Reading a designed interface against an EthD domain-containing protein

The target is an EthD domain-containing protein from Schizophyllaceae, and the chain used here may be one domain of it. The binder is a 75-residue minibinder. Structures and outcomes alike are computed, not measured: each verdict on binding rests on how well a predicted interface is judged, so whether any design really binds is unknown.

Target sequence: MSDGKSAPGSLRKDRVRMAILVKRRKDMSYDEFADYWLNHHAKVFMSTRIVHKCLLRYEQMHISSSTAKAWNELKGIPITGFDGIAMFEAESYQDIQEMWDSEEYQTVIYPDELQFVDHEGSQVLPLDLWLGFDHTRFTTKAKL

Starting design: MTLQEDVNELSAKNGSAEELEAIIKKHGFKDYSEFGLVMENGLLKTEEDRKAFRKAVKKYIKDKFGVDEPDFLPV

The predicted pose of the binder on its target:
Amino acid sequence: MSDGKSAPGSLRKDRVRMAILVKRRKDMSYDEFADYWLNHHAKVFMSTRIVHKCLLRYEQMHISSSTAKAWNELKGIPITGFDGIAMFEAESYQDIQEMWDSEEYQTVIYPDELQFVDHEGSQVLPLDLWLGFDHTRFTTKAKL
Amino acid sequence: MTLQEDVNELSAKNGSAEELEAIIKKHGFKDYSEFGLVMENGLLKTEEDRKAFRKAVKKYIKDKFGVDEPDFLPV
């Protein structure tokens, strides 16, 4: 089992990641979108068998709008137009394709996405990973 | 009628999304996703049943969301 470190100049070859830059439906507020994604869609996603077969990791990255605004005001950091990032890790892109092609995805997950996602406004990023360090494996918050 | 019989009959007549929602409510499901999970986890015993279900879902997506060719972007 890997300790999570990569050699300098070497992208990880035993796993792939795919990120979706998610845009919400035009008729939803951010708060409505975030609630549906975290509290409803997450349950639907986690309840299908195919995602546990095909994926090693599923993460939802919710934008901290107050921090983004504060950093924009203090430092001029641009604010993204996307509403979140869905992050997937798998052994291969073929595993991700198997998930997409599955009946469960097409009949359960995808119709649920249509409740809150603007697919046309969203973007797919197939990604390779280099891990510099991960302090969470060594209890970096020992006094918590 | 059983849930599968209702779905098969709906599919055969190319029934609307509203008709599918009525079946979902008739059988006590909270929403579409609960219905879909039950179908996929416990029903669809024959290929004919699966084809009927997939056809009903495609019609539902088109009627309710206006989508003919699904965009598969998992989130």

In its predicted pose, the starting design lays helix 3, helix 4 and its C-terminal loop on the target. From helix 3, binder Y32 hydrogen-bonds to the backbone of target T107 and L37 rests on target S47 and V108. From helix 4, binder R50 and R54 form salt bridges with target E103, while I61 and F65 cover a patch around target Y110, P111 and L114. In the loop, binder F72, L73, P74 and V75 meet a largely hydrophobic surface that includes target I20, V22, F88 and W100. Each trial below alters the current lead, which at first is this design.

Trial 1. Y32→L/F72→Y/L73→F changes one residue in helix 3 and two in the C-terminal loop. How does the set compare with the current lead?

Prediction: the set is predicted to be damaging, so the starting design stays in front. L32 still touches target P111 but loses the hydrogen bond to the backbone of T107. Y72 gives up target W100 and gains a hydrogen bond to Q106, while F73 adds I20 and S122. A likely contributor is that leucine has no polar group to replace tyrosine's hydroxyl, though the three changes are not separated.

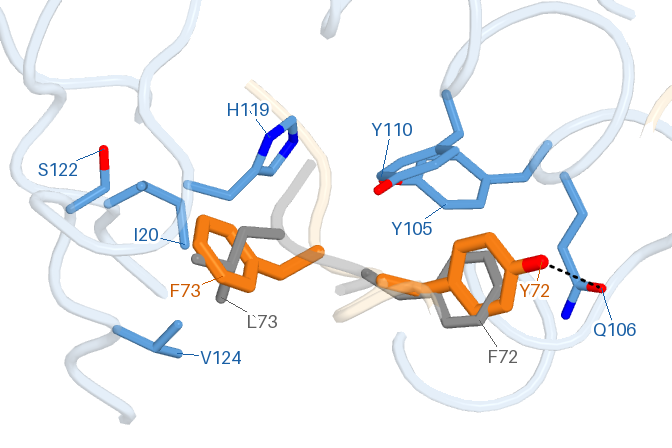
Close-up of L73→F and F72→Y, with the old side chains gray, the new ones orange and target residues I20, Y105, Q106, Y110, H119, S122 and V124 blue. Each close-up shows one of several predicted models, with close polar atoms joined by dashes; a bond that most other predictions lack is treated as absent in the text.

Trial 2. R54→K/F72→N pairs a helix 4 change with one in the loop. What does the pair do to the current lead?

Prediction: this pair is computed to be unfavorable, and the lead is unchanged. K54 still lies along target E103, without the salt bridge. F72 had covered target W100, Y105, Q106 and Y110, whereas N72 only grazes D101 and Q106. Small, polar asparagine probably cannot replace the hydrophobic surface of phenylalanine, but the pair is tested only together.

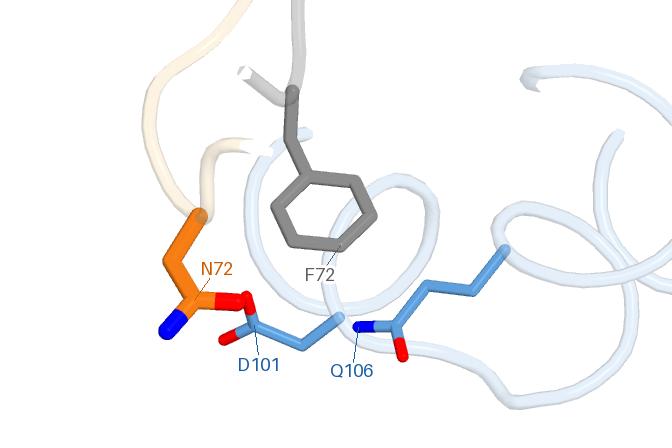
Close-up of F72→N near target D101 and Q106, with the old binder laid onto the new pose.

Trial 3. S33→Q/L44→P changes helix 3 and the loop that follows it. Does the current lead gain or lose?

Prediction: it loses, since the pair is predicted to be damaging and is not carried forward. Q33 keeps target V44 and touches D112, but the serine's hydrogen bond to D112 is gone. L44 had only a slight contact with target E103, and P44 has none that lasts. Elsewhere, binder R50 loses its salt bridge with E103. Fewer polar and charged links may explain the drop, with neither change singled out.

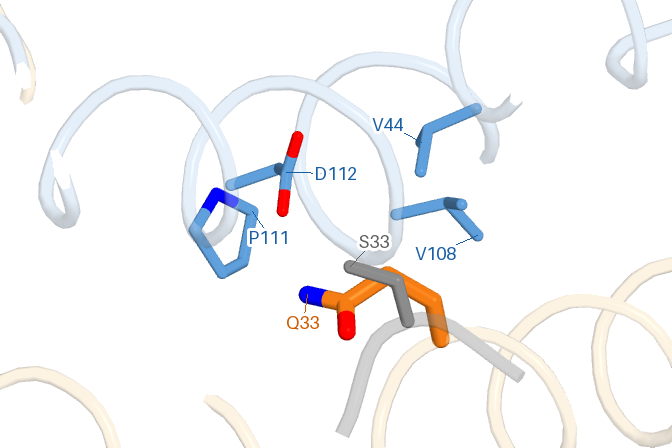
Close-up of S33→Q with target residues V44, V108, P111 and D112.

Trial 4. K64→Y/P74→F changes the end of helix 4 and the loop near the C-terminus. Is the result better, worse or level?

Prediction: worse, as the pair is computed to be unfavorable and the starting design remains the lead. F74 touches the same target residues as P74 did, namely M18, F88, M99, W100 and Y105. K64 was only grazing target Q115, and Y64 makes no steady contact. Nearby, binder D71 loses H119 and L73 loses V124. These small losses do not clearly account for the result.

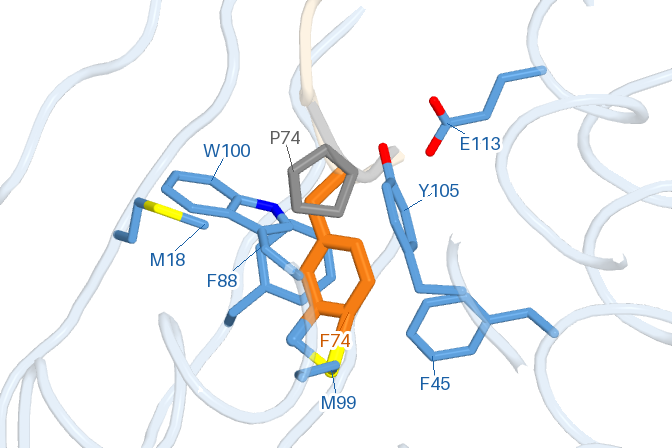
Close-up of P74→F with target residues M18, F45, F88, M99, W100, Y105 and E113.

Trial 5. F72→M/L73→Y alters two neighbors in the C-terminal loop. Where does this leave the design against the current lead?

Prediction: about level, so the pair is predicted to be tolerated, and the lead does not change. M72 keeps only a light touch on target W100, and Y73 keeps V124 but not H119. Binder D71 also loses its backbone hydrogen bond to target Y110. So many lost contacts would suggest a drop, and the contacts alone do not explain why none appears.

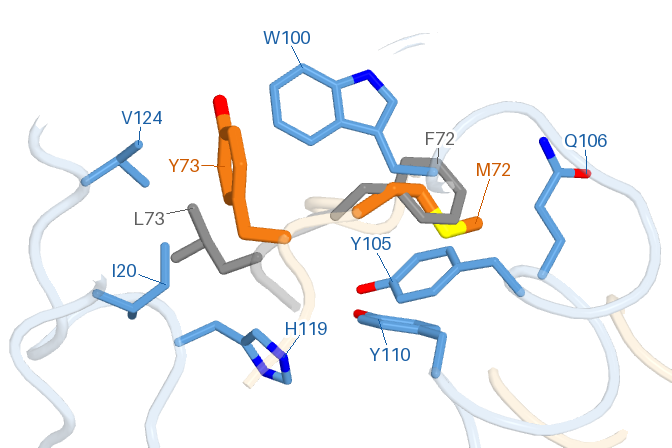
Close-up of L73→Y and F72→M with target residues I20, W100, Y105, Q106, Y110, H119 and V124.

Trial 6. L37→T/N41→D/I61→Y places two changes in helix 3 and one in helix 4. How does the current lead respond?

Prediction: the set is predicted to be strongly damaging, and the lead stands. The model no longer settles on a trustworthy pose, so no new contacts can be read. At stake are L37 on target S47 and V108, N41's hydrogen bond to R49, and I61 on Y110, P111 and L114. Polar threonine offers less hydrophobic surface than leucine, which may contribute, but the changes cannot be told apart.

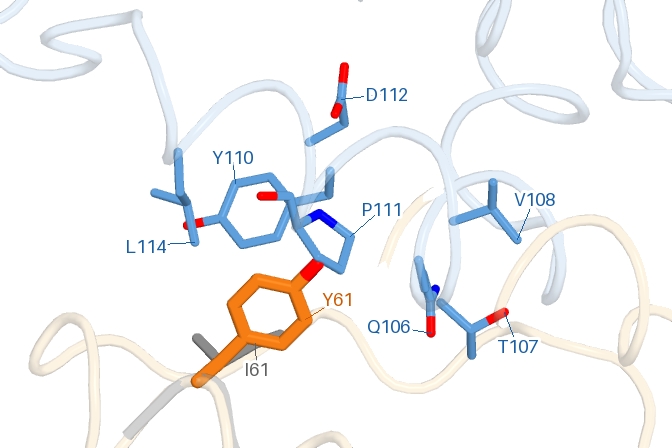
Close-up of I61→Y near target Q106, T107, V108, Y110, P111, D112 and L114, with the variant laid onto the earlier design's pose.

Trial 7. D71→L/V75→S changes two positions in the C-terminal loop. What becomes of the current lead?

Prediction: it is replaced, because the pair is computed to be favorable; L71 and S75 are carried forward. L71 keeps the backbone hydrogen bond to target Y110 and rests on E120 instead of H119. V75 had filled a site lined by target I20, V22, A86, E113, F116 and V117, and S75 leaves it with only a faint contact to W100. Binder P74 loses contacts too. The contacts therefore do not explain the gain, and neither change can claim it.

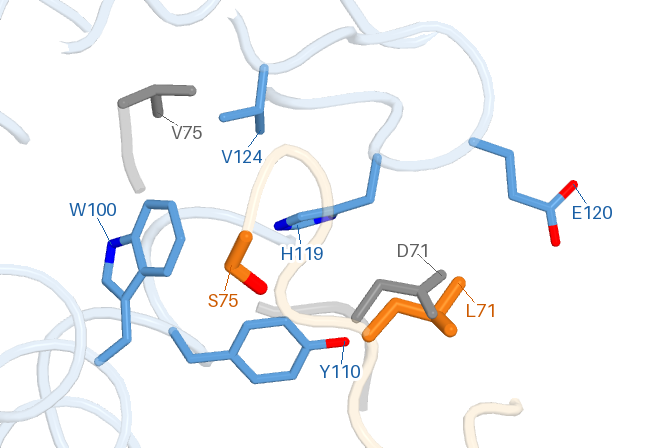
Close-up of V75→S and D71→L with target residues W100, Y110, H119, E120 and V124, the old binder laid onto the new pose.

Trial 8. N41→Q is a single change in helix 3. Does one extra carbon in the side chain matter to the current lead?

Prediction: it does, and the change is predicted to be advantageous, making this design the new lead. N41 has only light contacts with target S47, R49 and E104 in this pose. Q41 hydrogen-bonds to the backbone of S47 and to E104, lies against R49, and makes a backbone hydrogen bond to R49. The longer side chain probably reaches partners that asparagine does not. As the only change, it can take the credit.

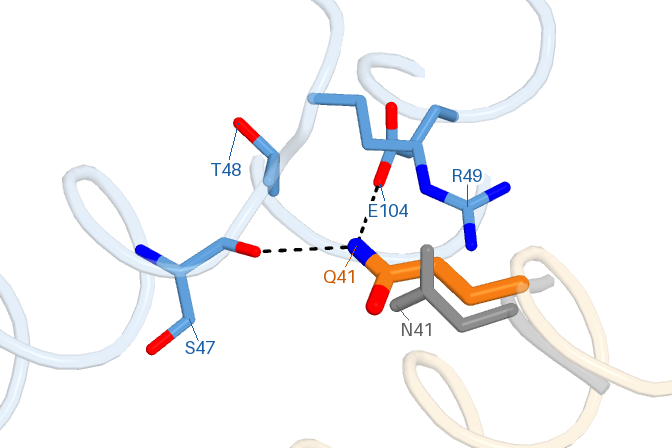
Close-up of N41→Q with target residues S47, T48, R49 and E104.

Trial 9. Y32→N/L71→Y/P74→I spans helix 3 and the loop. How does it fare against the current lead?

Prediction: the set is computed to be strongly unfavorable, so Q41, L71 and S75 stay as they are in the lead. The pose is no longer dependable. Before the changes, Y32 binds the T107 backbone and touches target P111, L71 rests on H119 and E120, and P74 meets I20 and W100. Asparagine lacks tyrosine's aromatic ring, a possible factor among three.

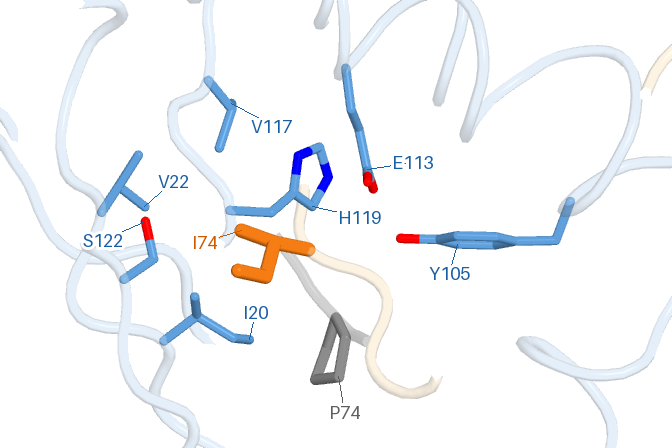
Close-up of P74→I with target residues I20, V22, Y105, E113, V117, H119 and S122.

Trial 10. Y32→V/Q41→N/F65→M touches helix 3 twice and helix 4 once. What happens to the current lead?

Prediction: nothing displaces it, as the set is predicted to be strongly damaging. Again no reliable pose emerges. N41 on its own merely restores the previous lead, which had a readable pose, so the collapse probably owes more to the other two changes. Valine cannot make Y32's side-chain hydrogen bond to the T107 backbone, and F65 had covered target L114 and Q115.

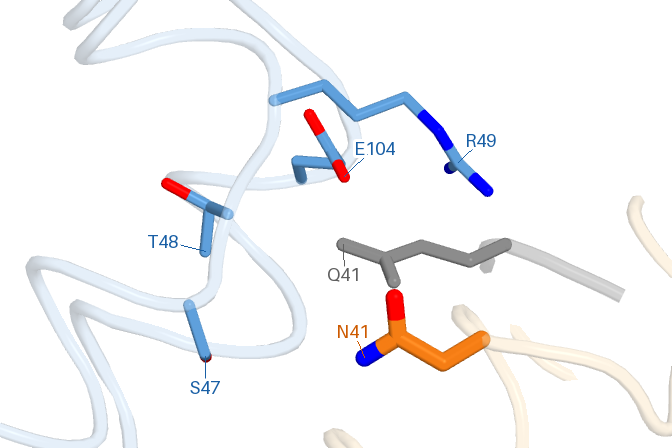
Close-up of Q41→N with target residues S47, T48, R49 and E104.

Trial 11. L37→V/Q41→L/K64→L puts three aliphatic side chains on helices 3 and 4. Is that an improvement on the current lead?

Prediction: no, the set is computed to be strongly unfavorable, and the lead holds. V37 keeps target S47 but loses T48 and V108. L41 still lies against R49, yet every hydrogen bond at that position is gone. K64 had only grazed Q115. Nonpolar leucine cannot hydrogen-bond to E104 as glutamine does, a plausible part of the loss.

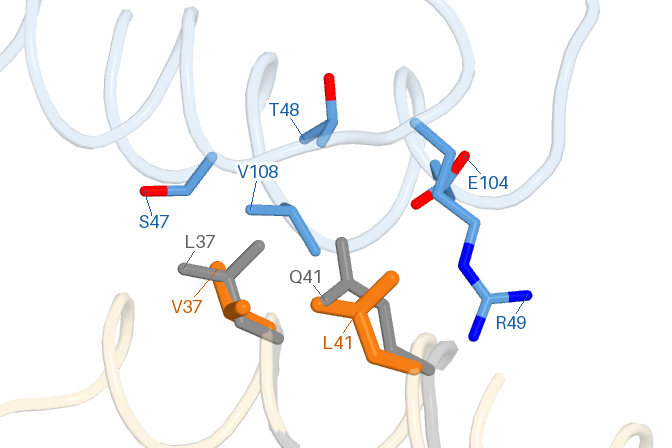
Close-up of Q41→L and L37→V with target residues S47, T48, R49, E104 and V108.

Trial 12. I61→K/V67→F changes helix 4 and the loop after it. What is the effect on the current lead?

Prediction: the pair is predicted to be strongly damaging and is dropped. The pose becomes unreliable. I61 had rested on target Y110, P111 and L114, while V67 only brushed Y110 and L114. A charged lysine is likely a poor match for that mostly hydrophobic patch, although V67→F may also play a part.

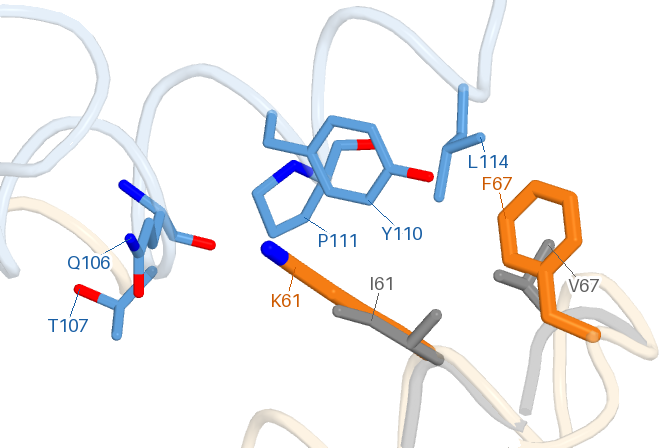
Close-up of I61→K and V67→F near target Q106, T107, Y110, P111 and L114, with the variant laid onto the earlier design's pose.

Trial 13. D31→P/F65→L changes the loop before helix 3 and a position in helix 4. Does the current lead survive the comparison?

Prediction: it does, because the pair is computed to be strongly unfavorable. With no trustworthy pose, only the old contacts can be discussed: D31's hydrogen bond to target H40, and F65 against L114 and Q115. Proline's side chain cannot hydrogen-bond to H40, and leucine lacks an aromatic ring. Either loss could matter.

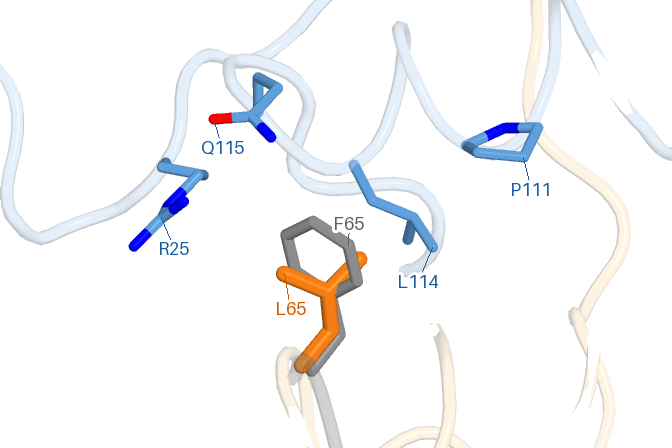
Close-up of F65→L near target R25, P111, L114 and Q115, with the variant laid onto the earlier design's pose.

Trial 14. Q41→F/L71→A changes helix 3 and the C-terminal loop. How does the pair rank against the current lead?

Prediction: far below it, being predicted to be strongly damaging. F41 touches target T48 and R49 but makes none of glutamine's hydrogen bonds. A71 just reaches Y110, losing the backbone hydrogen bond there along with H119 and E120. An aromatic ring without polar groups, and a much smaller side chain, probably both cost something, in unknown shares.

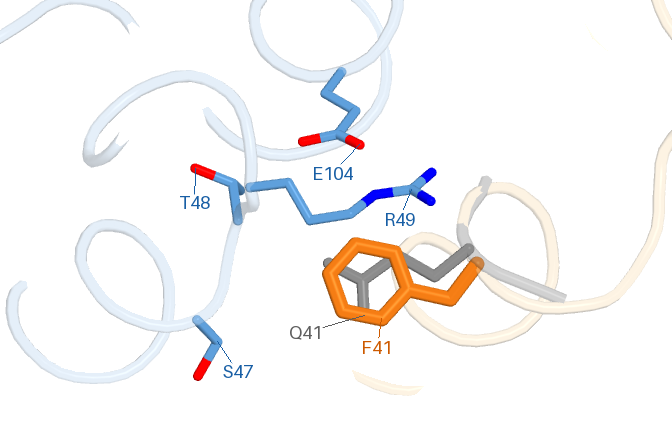
Close-up of Q41→F with target residues S47, T48, R49 and E104.

Trial 15. L37→M/R54→W changes helix 3 and helix 4. Which way does the current lead move?

Prediction: it stays put, since the pair is computed to be unfavorable. M37 keeps target S47 and V108 but loses T48. W54 leaves E103, ending a salt bridge, and rests on Q106 and T107. Tryptophan brings no positive charge to acidic E103, which may be the larger cost, though the pair does not prove it.

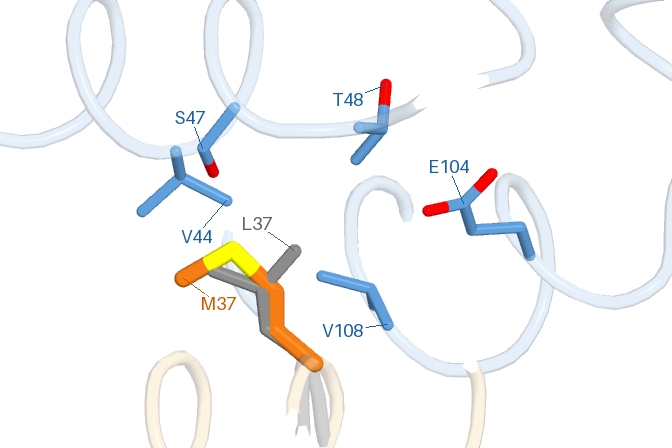
Close-up of L37→M with target residues V44, S47, T48, E104 and V108.

Trial 16. L37→P is a single change within helix 3. Can the current lead absorb it?

Prediction: no, the change is predicted to be strongly damaging, and here the loss belongs to this position alone. L37 had rested on target S47, T48 and V108, and with proline no dependable pose remains. Proline lacks the backbone hydrogen that helices use, so it probably disturbs the helix as well as removing leucine's contacts.

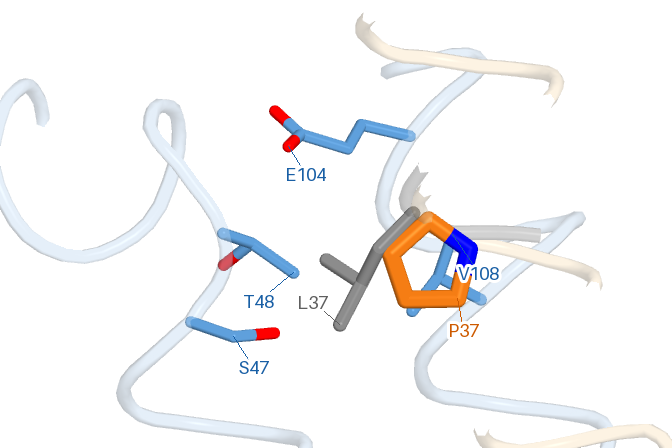
Close-up of L37→P with target residues S47, T48, E104 and V108.

Trial 17. N8→L/R54→K/S75→V changes helix 1, helix 4 and the C-terminal residue. How does this set compare with the current lead?

Prediction: the set is computed to be favorable, and all three changes are carried into a new lead. S75 had a hydrogen bond to target E113. V75 rests on I20, V22, W37, A86, E113 and F116, with backbone hydrogen bonds to W37, Y58 and E113. K54 keeps its contact with E103 but not the salt bridge, and residue 8 touches nothing before or after. Valine's hydrophobic side chain suits this site, probably helping, but the three changes are not separated.

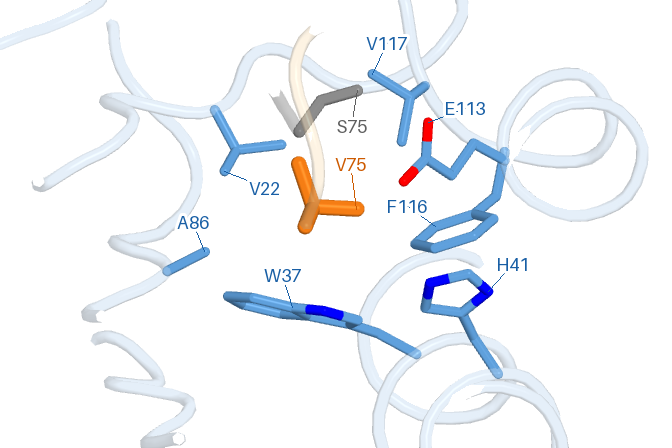
Close-up of S75→V with target residues V22, W37, H41, A86, E113, F116 and V117.

This last lead is the overall best, and it is predicted to be far better than the starting design. It differs at four positions: N8→L, N41→Q, R54→K and D71→L.

Final design: MTLQEDVLELSAKNGSAEELEAIIKKHGFKDYSEFGLVMEQGLLKTEEDRKAFKKAVKKYIKDKFGVDEPLFLPV

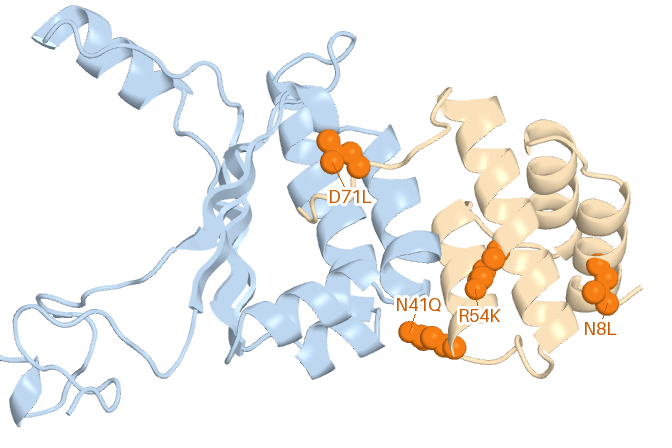
The whole final complex, with the target pale blue, the binder pale orange and the side chains that differ from the start shown as orange spheres.

What does this target want from a binder? On helix 3, the predictions favor leucine at 37, against target S47, T48 and V108. Threonine, valine and methionine there all appear in unfavorable sets, and proline alone is strongly damaging. Glutamine at 41 is the best-supported choice, because its gain over asparagine is isolated; leucine and phenylalanine, which cannot make its side-chain hydrogen bonds, appear only in strongly unfavorable sets. Tyrosine at 32 pairs a hydrogen bond to the T107 backbone with contact on P111, and every set that replaces it does worse.

On helix 4, a positive charge near target E103 looks useful: R50 keeps a salt bridge, and at 54 lysine is accepted in the best design while tryptophan falls in an unfavorable pair. Isoleucine at 61 and phenylalanine at 65 cover the patch around Y110, P111 and L114, and every set that alters either one loses its pose.

In the C-terminal loop, leucine at 71 arrives with a gain, while the sets with alanine or tyrosine there do far worse. Valine at 75 fills a hydrophobic site, yet serine also arrived with a gain, beside D71→L, so its value is less certain. Phenylalanine at 72, leucine at 73 and proline at 74 remain the favored choices, though methionine at 72 with tyrosine at 73 is tolerated. The part played by leucine at 8, which touches nothing, stays open. Above all, the predictions advise against proline within helix 3, and more tentatively against charge on the Y110 patch and the loss of polar partners around R49 and E104.